The target, dephospho-CoA kinase from Deinococcus radiodurans: MTRSPAPSSPTHPRRLGLTGSIGAGKSTVARLLRERGLTVLDADAEARWVTEQPEVLTELNEAFPGVVTGGTLDRAGLAARVFSDPAQVARLNAITHPRVRARMEALEAAATARGEHWVVQDIPLLFEGGLERGMDAVLVVDAPLELRLERALARGGLTREDILARDARQLSSEEKRRRATIVLDNSGPLEALEGQLDAALRQLEIT

The starting design, a 76-residue minibinder with three helices: MSEKDKKLLEEVRKIMKDAFEAARGLFTPEYLDELWSYMSLGAEKVAALYKEKGPLDEKEVHKEVAKMFLEFDKKR

In silico complex, binder last:
Amino acid sequence: MTRSPAPSSPTHPRRLGLTGSIGAGKSTVARLLRERGLTVLDADAEARWVTEQPEVLTELNEAFPGVVTGGTLDRAGLAARVFSDPAQVARLNAITHPRVRARMEALEAAATARGEHWVVQDIPLLFEGGLERGMDAVLVVDAPLELRLERALARGGLTREDILARDARQLSSEEKRRRATIVLDNSGPLEALEGQLDAALRQLEIT
Amino acid sequence: MSEKDKKLLEEVRKIMKDAFEAARGLFTPEYLDELWSYMSLGAEKVAALYKEKGPLDEKEVHKEVAKMFLEFDKKR
């Protein structure tokens, strides 16, 4: 009795969403996850990469005449069209979603080939965009407002008032904590954050 | 806020969320943070327009959302 060939469909790893409020230290946690051998993907960067591909630009210009000039996508013009009409949302998504899905699946398959059972998706505004529905678990990086303000100010480029205004228009830290699978408190020393991350990875059975 | 007003606001917010998610891959994270902040404030303004105008017309809501986006982009 001969065995049938194995199915050709790849398995894909489970998805760990990573998000956090302004100044909470999400980038620190992303680094710590990479140091522990996890693949951390930037889904927004991969979606942007897709819209830079020549064949995608050709399809976009065909579907949205005039949106590509000299090989350059008029991103604001395309967005304005999308905001104005749900049919334009559907048209854009029909071009981009299959390619973004294929790109993300390829990156996940590479992680699976390395023996990884989980892949991290680093997503700003994860809950605000309703993207938690695509995750098997969500890590929220949090810290008290005062510390988040100090850290955001230290990065430069924004006033205290700008940072507060942006924070107030996002889902509150309290609500993010309630929706999270696990909250990482980045109010103390790095060693405490590392201990919390290691405990979170054990709780999720990530190896 | 009345039950009608809550439903109207939620419908406007859904339209804005769907459009925002479609545009997410077009821009940088910094741009998206600013855009989200601007649109979240604007949802209440758009809903208020329809409180006085009568029944919600989705095409008009989409036009108002596009108008807000263009105002946001022009200021940047």

The site on the target has a mostly nonpolar stretch around Ala76, Ala79, Ala80 and Phe83, a region where Asp44 lies near the loop carrying Pro124 and Leu125, and a basic flank formed by Arg166 and Arg169. Every structure and every effect on binding described here is computed, not measured. Each step edits the current lead, meaning the best design so far.

Step 1. What happens with L41A and M68I? Binder Leu41, in helix 2, rests against target Arg169, while Met68, in helix 3, makes no lasting contact with the target.

Prediction: The pair comes out ahead and becomes the current lead. Ala41 only grazes Arg169, which now forms a salt bridge with binder Glu44. Trimming the leucine may give the charges room to meet, although neither edit is tested alone.

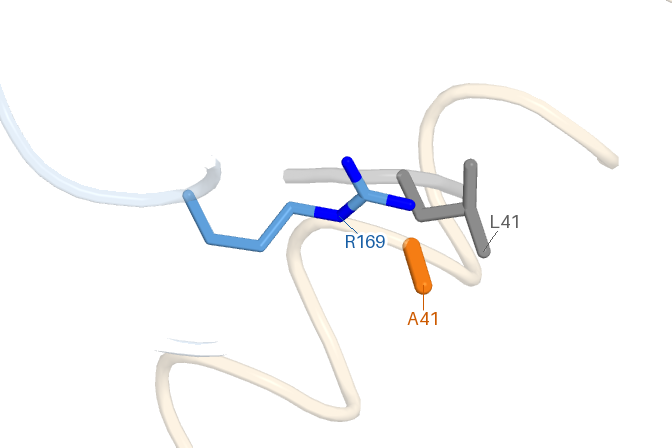
L41A beside target Arg169, with the old side chain gray, the new one orange and the target blue. Only one of the repeated predictions is pictured each time, with dashes for its possible hydrogen bonds; the discussion ignores those that don't recur across predictions.

Step 2. How does H62N fare together with the reversal I68M? Binder His62, in helix 3, hydrogen-bonds to the backbone of target Phe83 and lies against Ser84, Asp85 and Pro86. Binder Ile68 has no regular partner on the target.

Prediction: This is a poorer predicted binder, so the current lead stays. Asn62 retains the packing but not the hydrogen bond, and binder Glu44 loses its salt bridge. Either loss could matter, and the two edits cannot be separated.

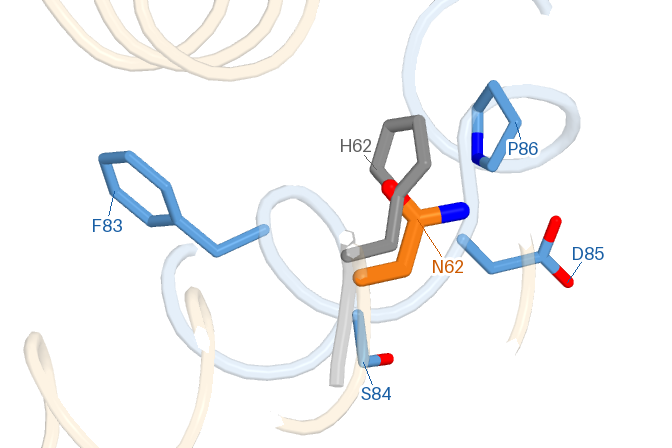
H62N with target Phe83, Ser84, Asp85 and Pro86.

Step 3. What does A19Y do? Binder Ala19, in helix 1, sits against target Val82 and Phe83.

Prediction: Predicted affinity is far lower, and the edit is dropped. Tyr19 contacts target Phe83 and Val89 and hydrogen-bonds to the Phe83 backbone. However, helix 1 loses its packing against target Gly129, and binder Arg24 loses its bond to target Pro124. The large ring probably nudges the helix out of place.

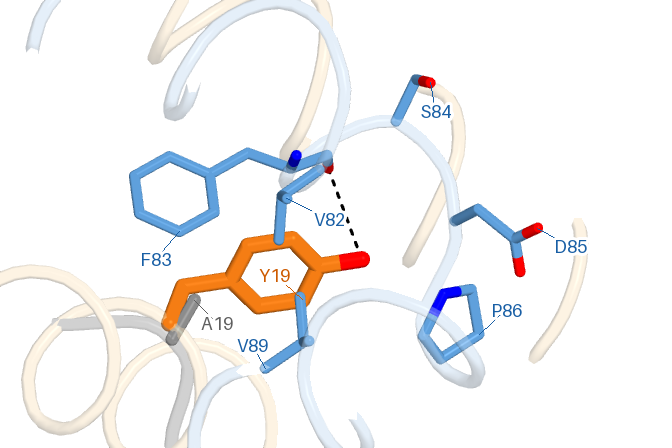
A19Y among target residues including Val82, Phe83 and Val89.

Step 4. What follows from F27I and W36Y? Binder Phe27, in the loop after helix 1, covers target Arg75, Ala76 and Ala79, and its backbone bonds to Arg48. Binder Trp36, in helix 2, lies against target Leu125 and Glu128 and hydrogen-bonds to the Arg169 backbone.

Prediction: The calculation strongly disfavors the pair, and neither edit is kept. Ile27 retains only the backbone bond. Tyr36 touches target Leu125, Glu128 and Gln170 but lacks the bond to Arg169. Both original rings may supply reach that their replacements cannot.

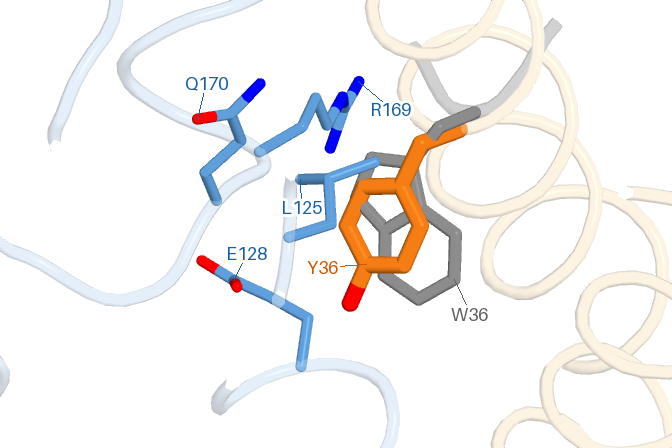
W36Y with target Leu125, Glu128, Arg169 and Gln170.

Step 5. How about K17P with W36K? Binder Lys17, in helix 1, touches target Gly129, and binder Trp36 spans target Leu125, Glu128 and Arg169.

Prediction: The design falls far behind and is set aside. The binder shifts on the target, bringing Pro17 against target Arg169 and Lys36 against target Leu158 and the similarly charged Arg166. A proline within a helix, a lost aromatic ring and charge repulsion are all plausible causes.

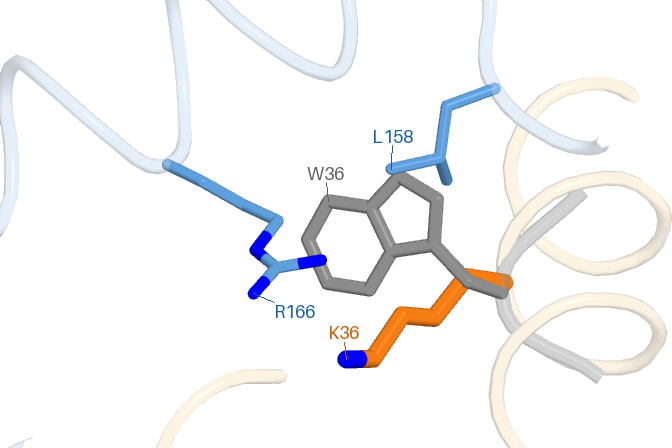
W36K near target Leu158 and Arg166, with the old binder laid onto the new pose.

Step 6. What is the effect of D33A? Binder Asp33, in helix 2, just brushes target Arg166 and Gln170.

Prediction: Slightly superior by the score, this becomes the current lead. Ala33 stays in marginal contact with Arg166, which gains a salt bridge to binder Glu30. Removing one carboxylate may free the arginine to pair with another, and alanine also suits a helix better than aspartate.

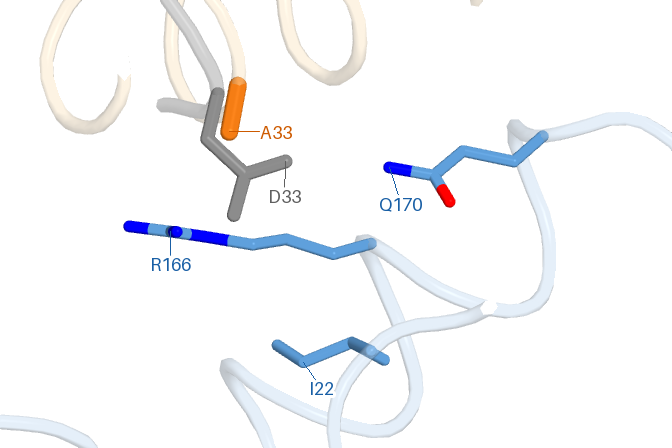
D33A with target Ile22, Arg166 and Gln170.

Step 7. Where does Y50H leave the design? Binder Tyr50, in helix 2, has no consistent contact with the target.

Prediction: Predicted affinity is about level, and Tyr50 stays. His50 does not engage the target either, which probably explains the tie despite some rearranged contacts elsewhere.

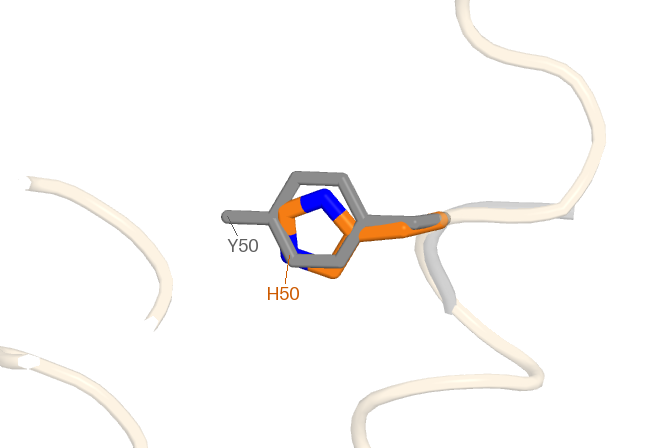
Y50H, with no target residue close enough to draw.

Step 8. What comes of M16I and L70M? Binder Met16, in helix 1, grazes target Phe83, and binder Leu70, in helix 3, leans on target Ala80.

Prediction: The calculation slightly favors the pair, and both edits join the current lead. Ile16 still only skims Phe83, while Met70 touches Ala80 more lightly than leucine does. The contacts do not explain this small gain.

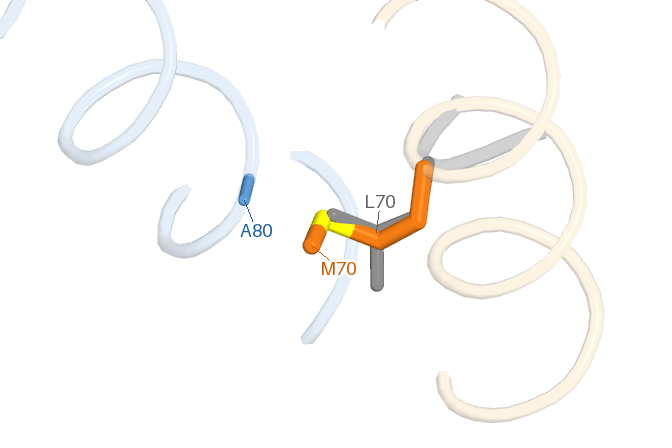
L70M beside target Ala80.

Step 9. How do A23M and R24W perform in helix 1? Binder Ala23 lightly touches target Ala79. Binder Arg24 forms a salt bridge with target Asp44 and hydrogen-bonds to the backbone of Pro124 and Leu125.

Prediction: The design is inferior by the score and is not kept. Met23 reaches target Ala79, Val82 and Phe83, while Trp24 meets target Ala43, Ala47, Val100 and Leu131 and hydrogen-bonds to Asp44. The extra nonpolar contact apparently cannot make up for arginine's charge and backbone bonds, though Met23 may share the cost.

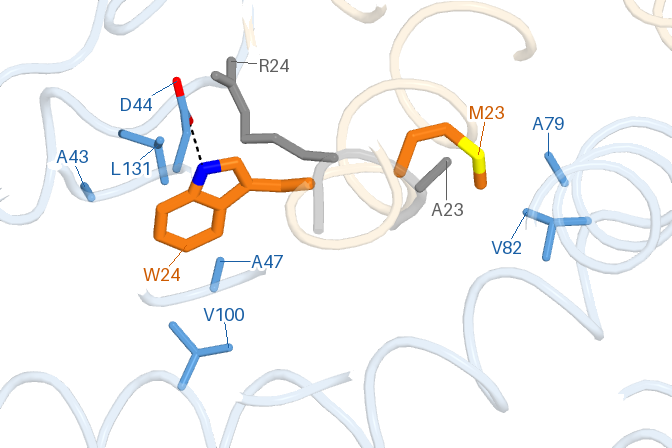
R24W and A23M among target residues including Asp44, Ala47, Ala79, Val82 and Leu131.

Step 10. What if S40L accompanies H62N? Binder Ser40, in helix 2, contacts target Arg169. In the current lead, binder His62 lies against target Ser84, Asp85 and Pro86, without its earlier hydrogen bond.

Prediction: Predicted affinity is lower, so both edits are dropped. Leu40 still meets Arg169, but Asn62 holds on to Pro86 alone. Thinner packing there, or added bulk beside the arginine, could be responsible.

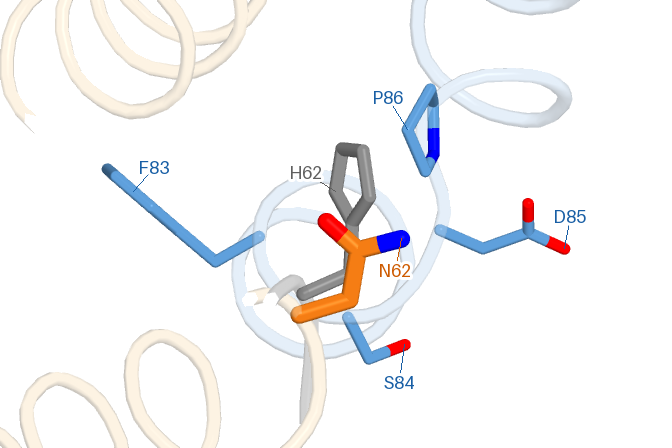
H62N, made alongside S40L, with target Phe83 through Pro86.

Step 11. And what if S37A accompanies H62N? Binder Ser37, in helix 2, sits against target Arg166 and Arg169, and His62 has the same partners as before.

Prediction: The result is roughly a tie, and the current lead stands. Ala37 keeps both arginine contacts, and Asn62 touches target Ser84 and Pro86. Asparagine may cost little in this setting, or the helix-friendly alanine may offset it.

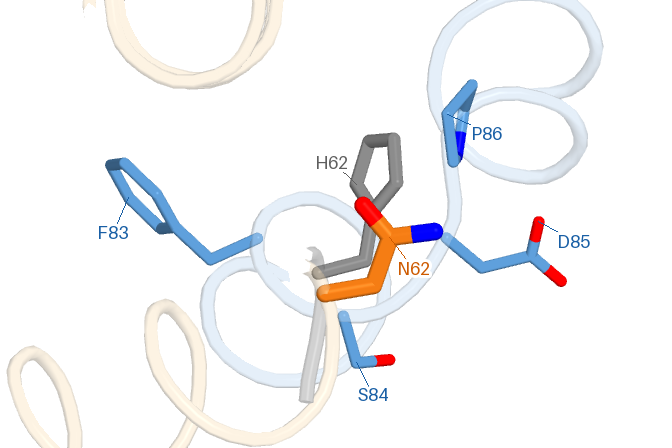
H62N, made alongside S37A, with target Phe83 through Pro86.

Step 12. What does E30D bring? Binder Glu30, in helix 2, no longer has a stable target contact in the current lead.

Prediction: The calculation has no clear preference, and Glu30 remains. Asp30 keeps the negative charge and just reaches target Arg166, which suggests a peripheral position where side-chain length matters little.

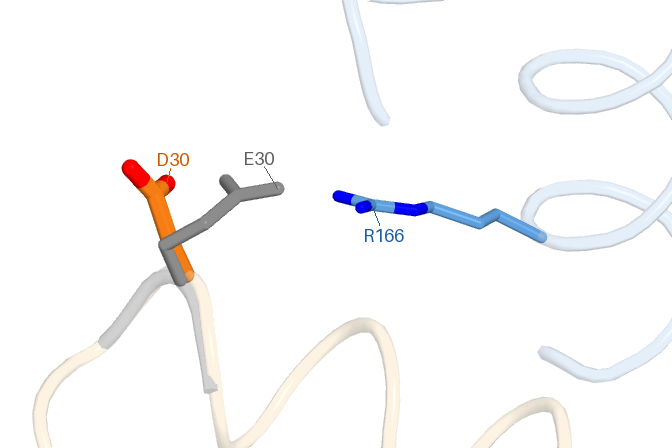
E30D near target Arg166.

Step 13. How does the design respond to F20I and R24N? Binder Phe20, in helix 1, rests on target Leu125, while binder Arg24 links target Asp44 with the backbone of Pro124 and Leu125.

Prediction: It is a much poorer predicted binder and is discarded. Ile20 contacts target Phe83 instead, and Asn24 retains only a hydrogen bond to Asp44. Binder Trp36 also leaves Leu125, so the shorter side chains probably loosen the whole grip on that target loop.

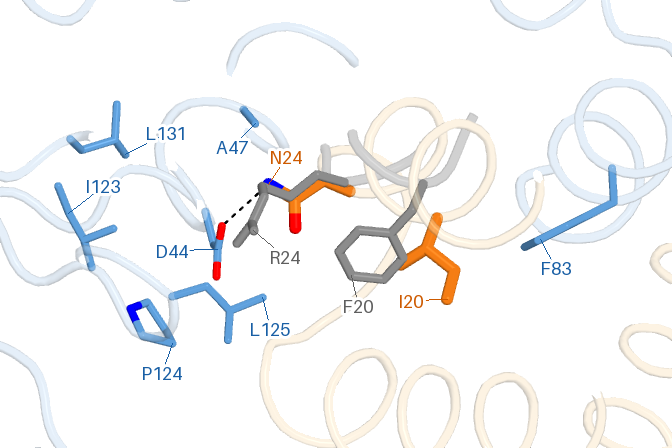
R24N and F20I with target residues including Asp44, Phe83, Pro124 and Leu125.

Step 14. What does R24M do by itself? Binder Arg24 again starts with its salt bridge to target Asp44 and its bonds to the loop backbone.

Prediction: The edit comes out behind, and arginine stays. Met24 settles against target Leu131, and binder Phe20 slips from target Leu125 to Gly129. Methionine has length but neither charge nor hydrogen-bond donors. Alongside the tryptophan and asparagine results, this suggests that the position needs all of these.

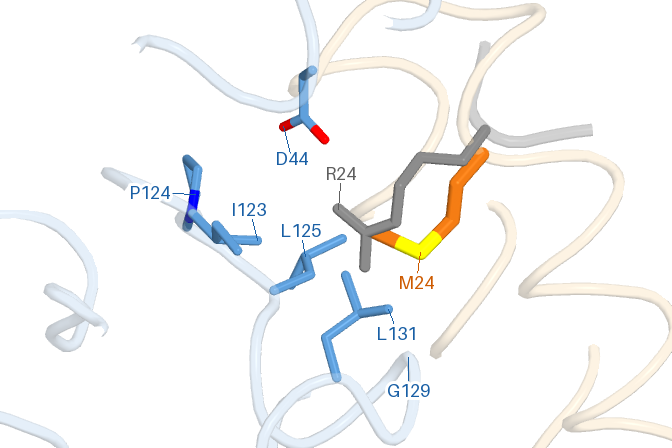
R24M with target residues including Asp44, Pro124, Leu125 and Leu131.

Step 15. What happens with F69V? Binder Phe69, in helix 3, spreads across target Ala76, Ala79, Ala80 and Phe83.

Prediction: The edit is heavily disfavored by the calculation and is not kept. Val69 reaches only Ala80 and Phe83, and contacts around binder Leu26 and Phe27 rearrange. The small target alanines likely leave a space that a broad ring fills and valine cannot.

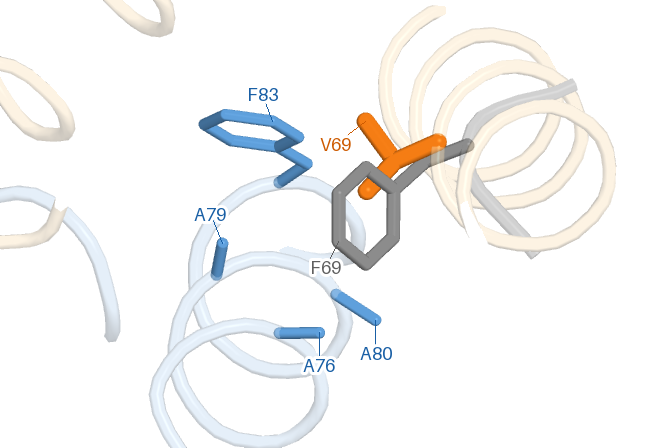
F69V with target Ala76, Ala79, Ala80 and Phe83.

The best design is the lead from step 8, carrying M16I, D33A, L41A, M68I and L70M. It is a far better predicted binder than the start, and its interface is modelled with confidence.

Its sequence: MSEKDKKLLEEVRKIIKDAFEAARGLFTPEYLAELWSYMSAGAEKVAALYKEKGPLDEKEVHKEVAKIFMEFDKKR

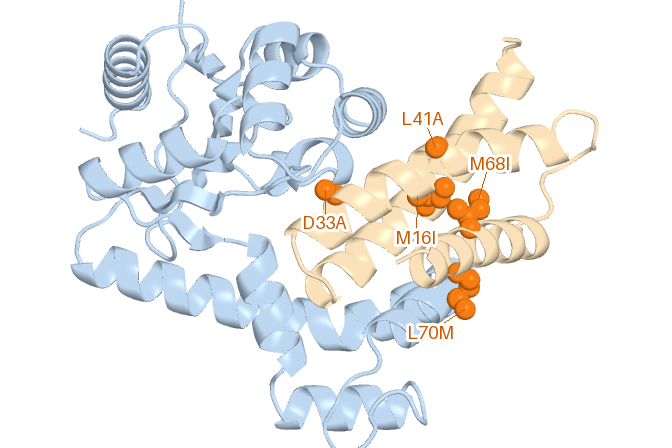
The final complex, with the target pale blue, the binder pale orange and the side chains that differ from the start as orange spheres.

What, then, does this target want? The predictions favor arginine at binder position 24, pairing with target Asp44 and bonding to the backbone of Pro124 and Leu125. They also favor a broad ring at binder position 69 over the target's alanine patch, and a small residue at 19 beside target Val82 and Phe83. Binder Phe20 and Trp36 against target Leu125, and binder Phe27 against the alanine patch, look worth keeping, although each is changed only alongside another edit. His62 is the safer choice on the binder, on mixed evidence.

The predicted gains come from edits outside this core, including alanines at binder positions 33 and 41 near the basic flank, where binder Glu34 and Glu44 pair with target Arg166 and Arg169. The calculations argue against shrinking the aromatic anchors, crowding position 19 or trading Arg24 for nonpolar contact, and, less certainly, against proline in helix 1 or a positive charge facing target Arg166.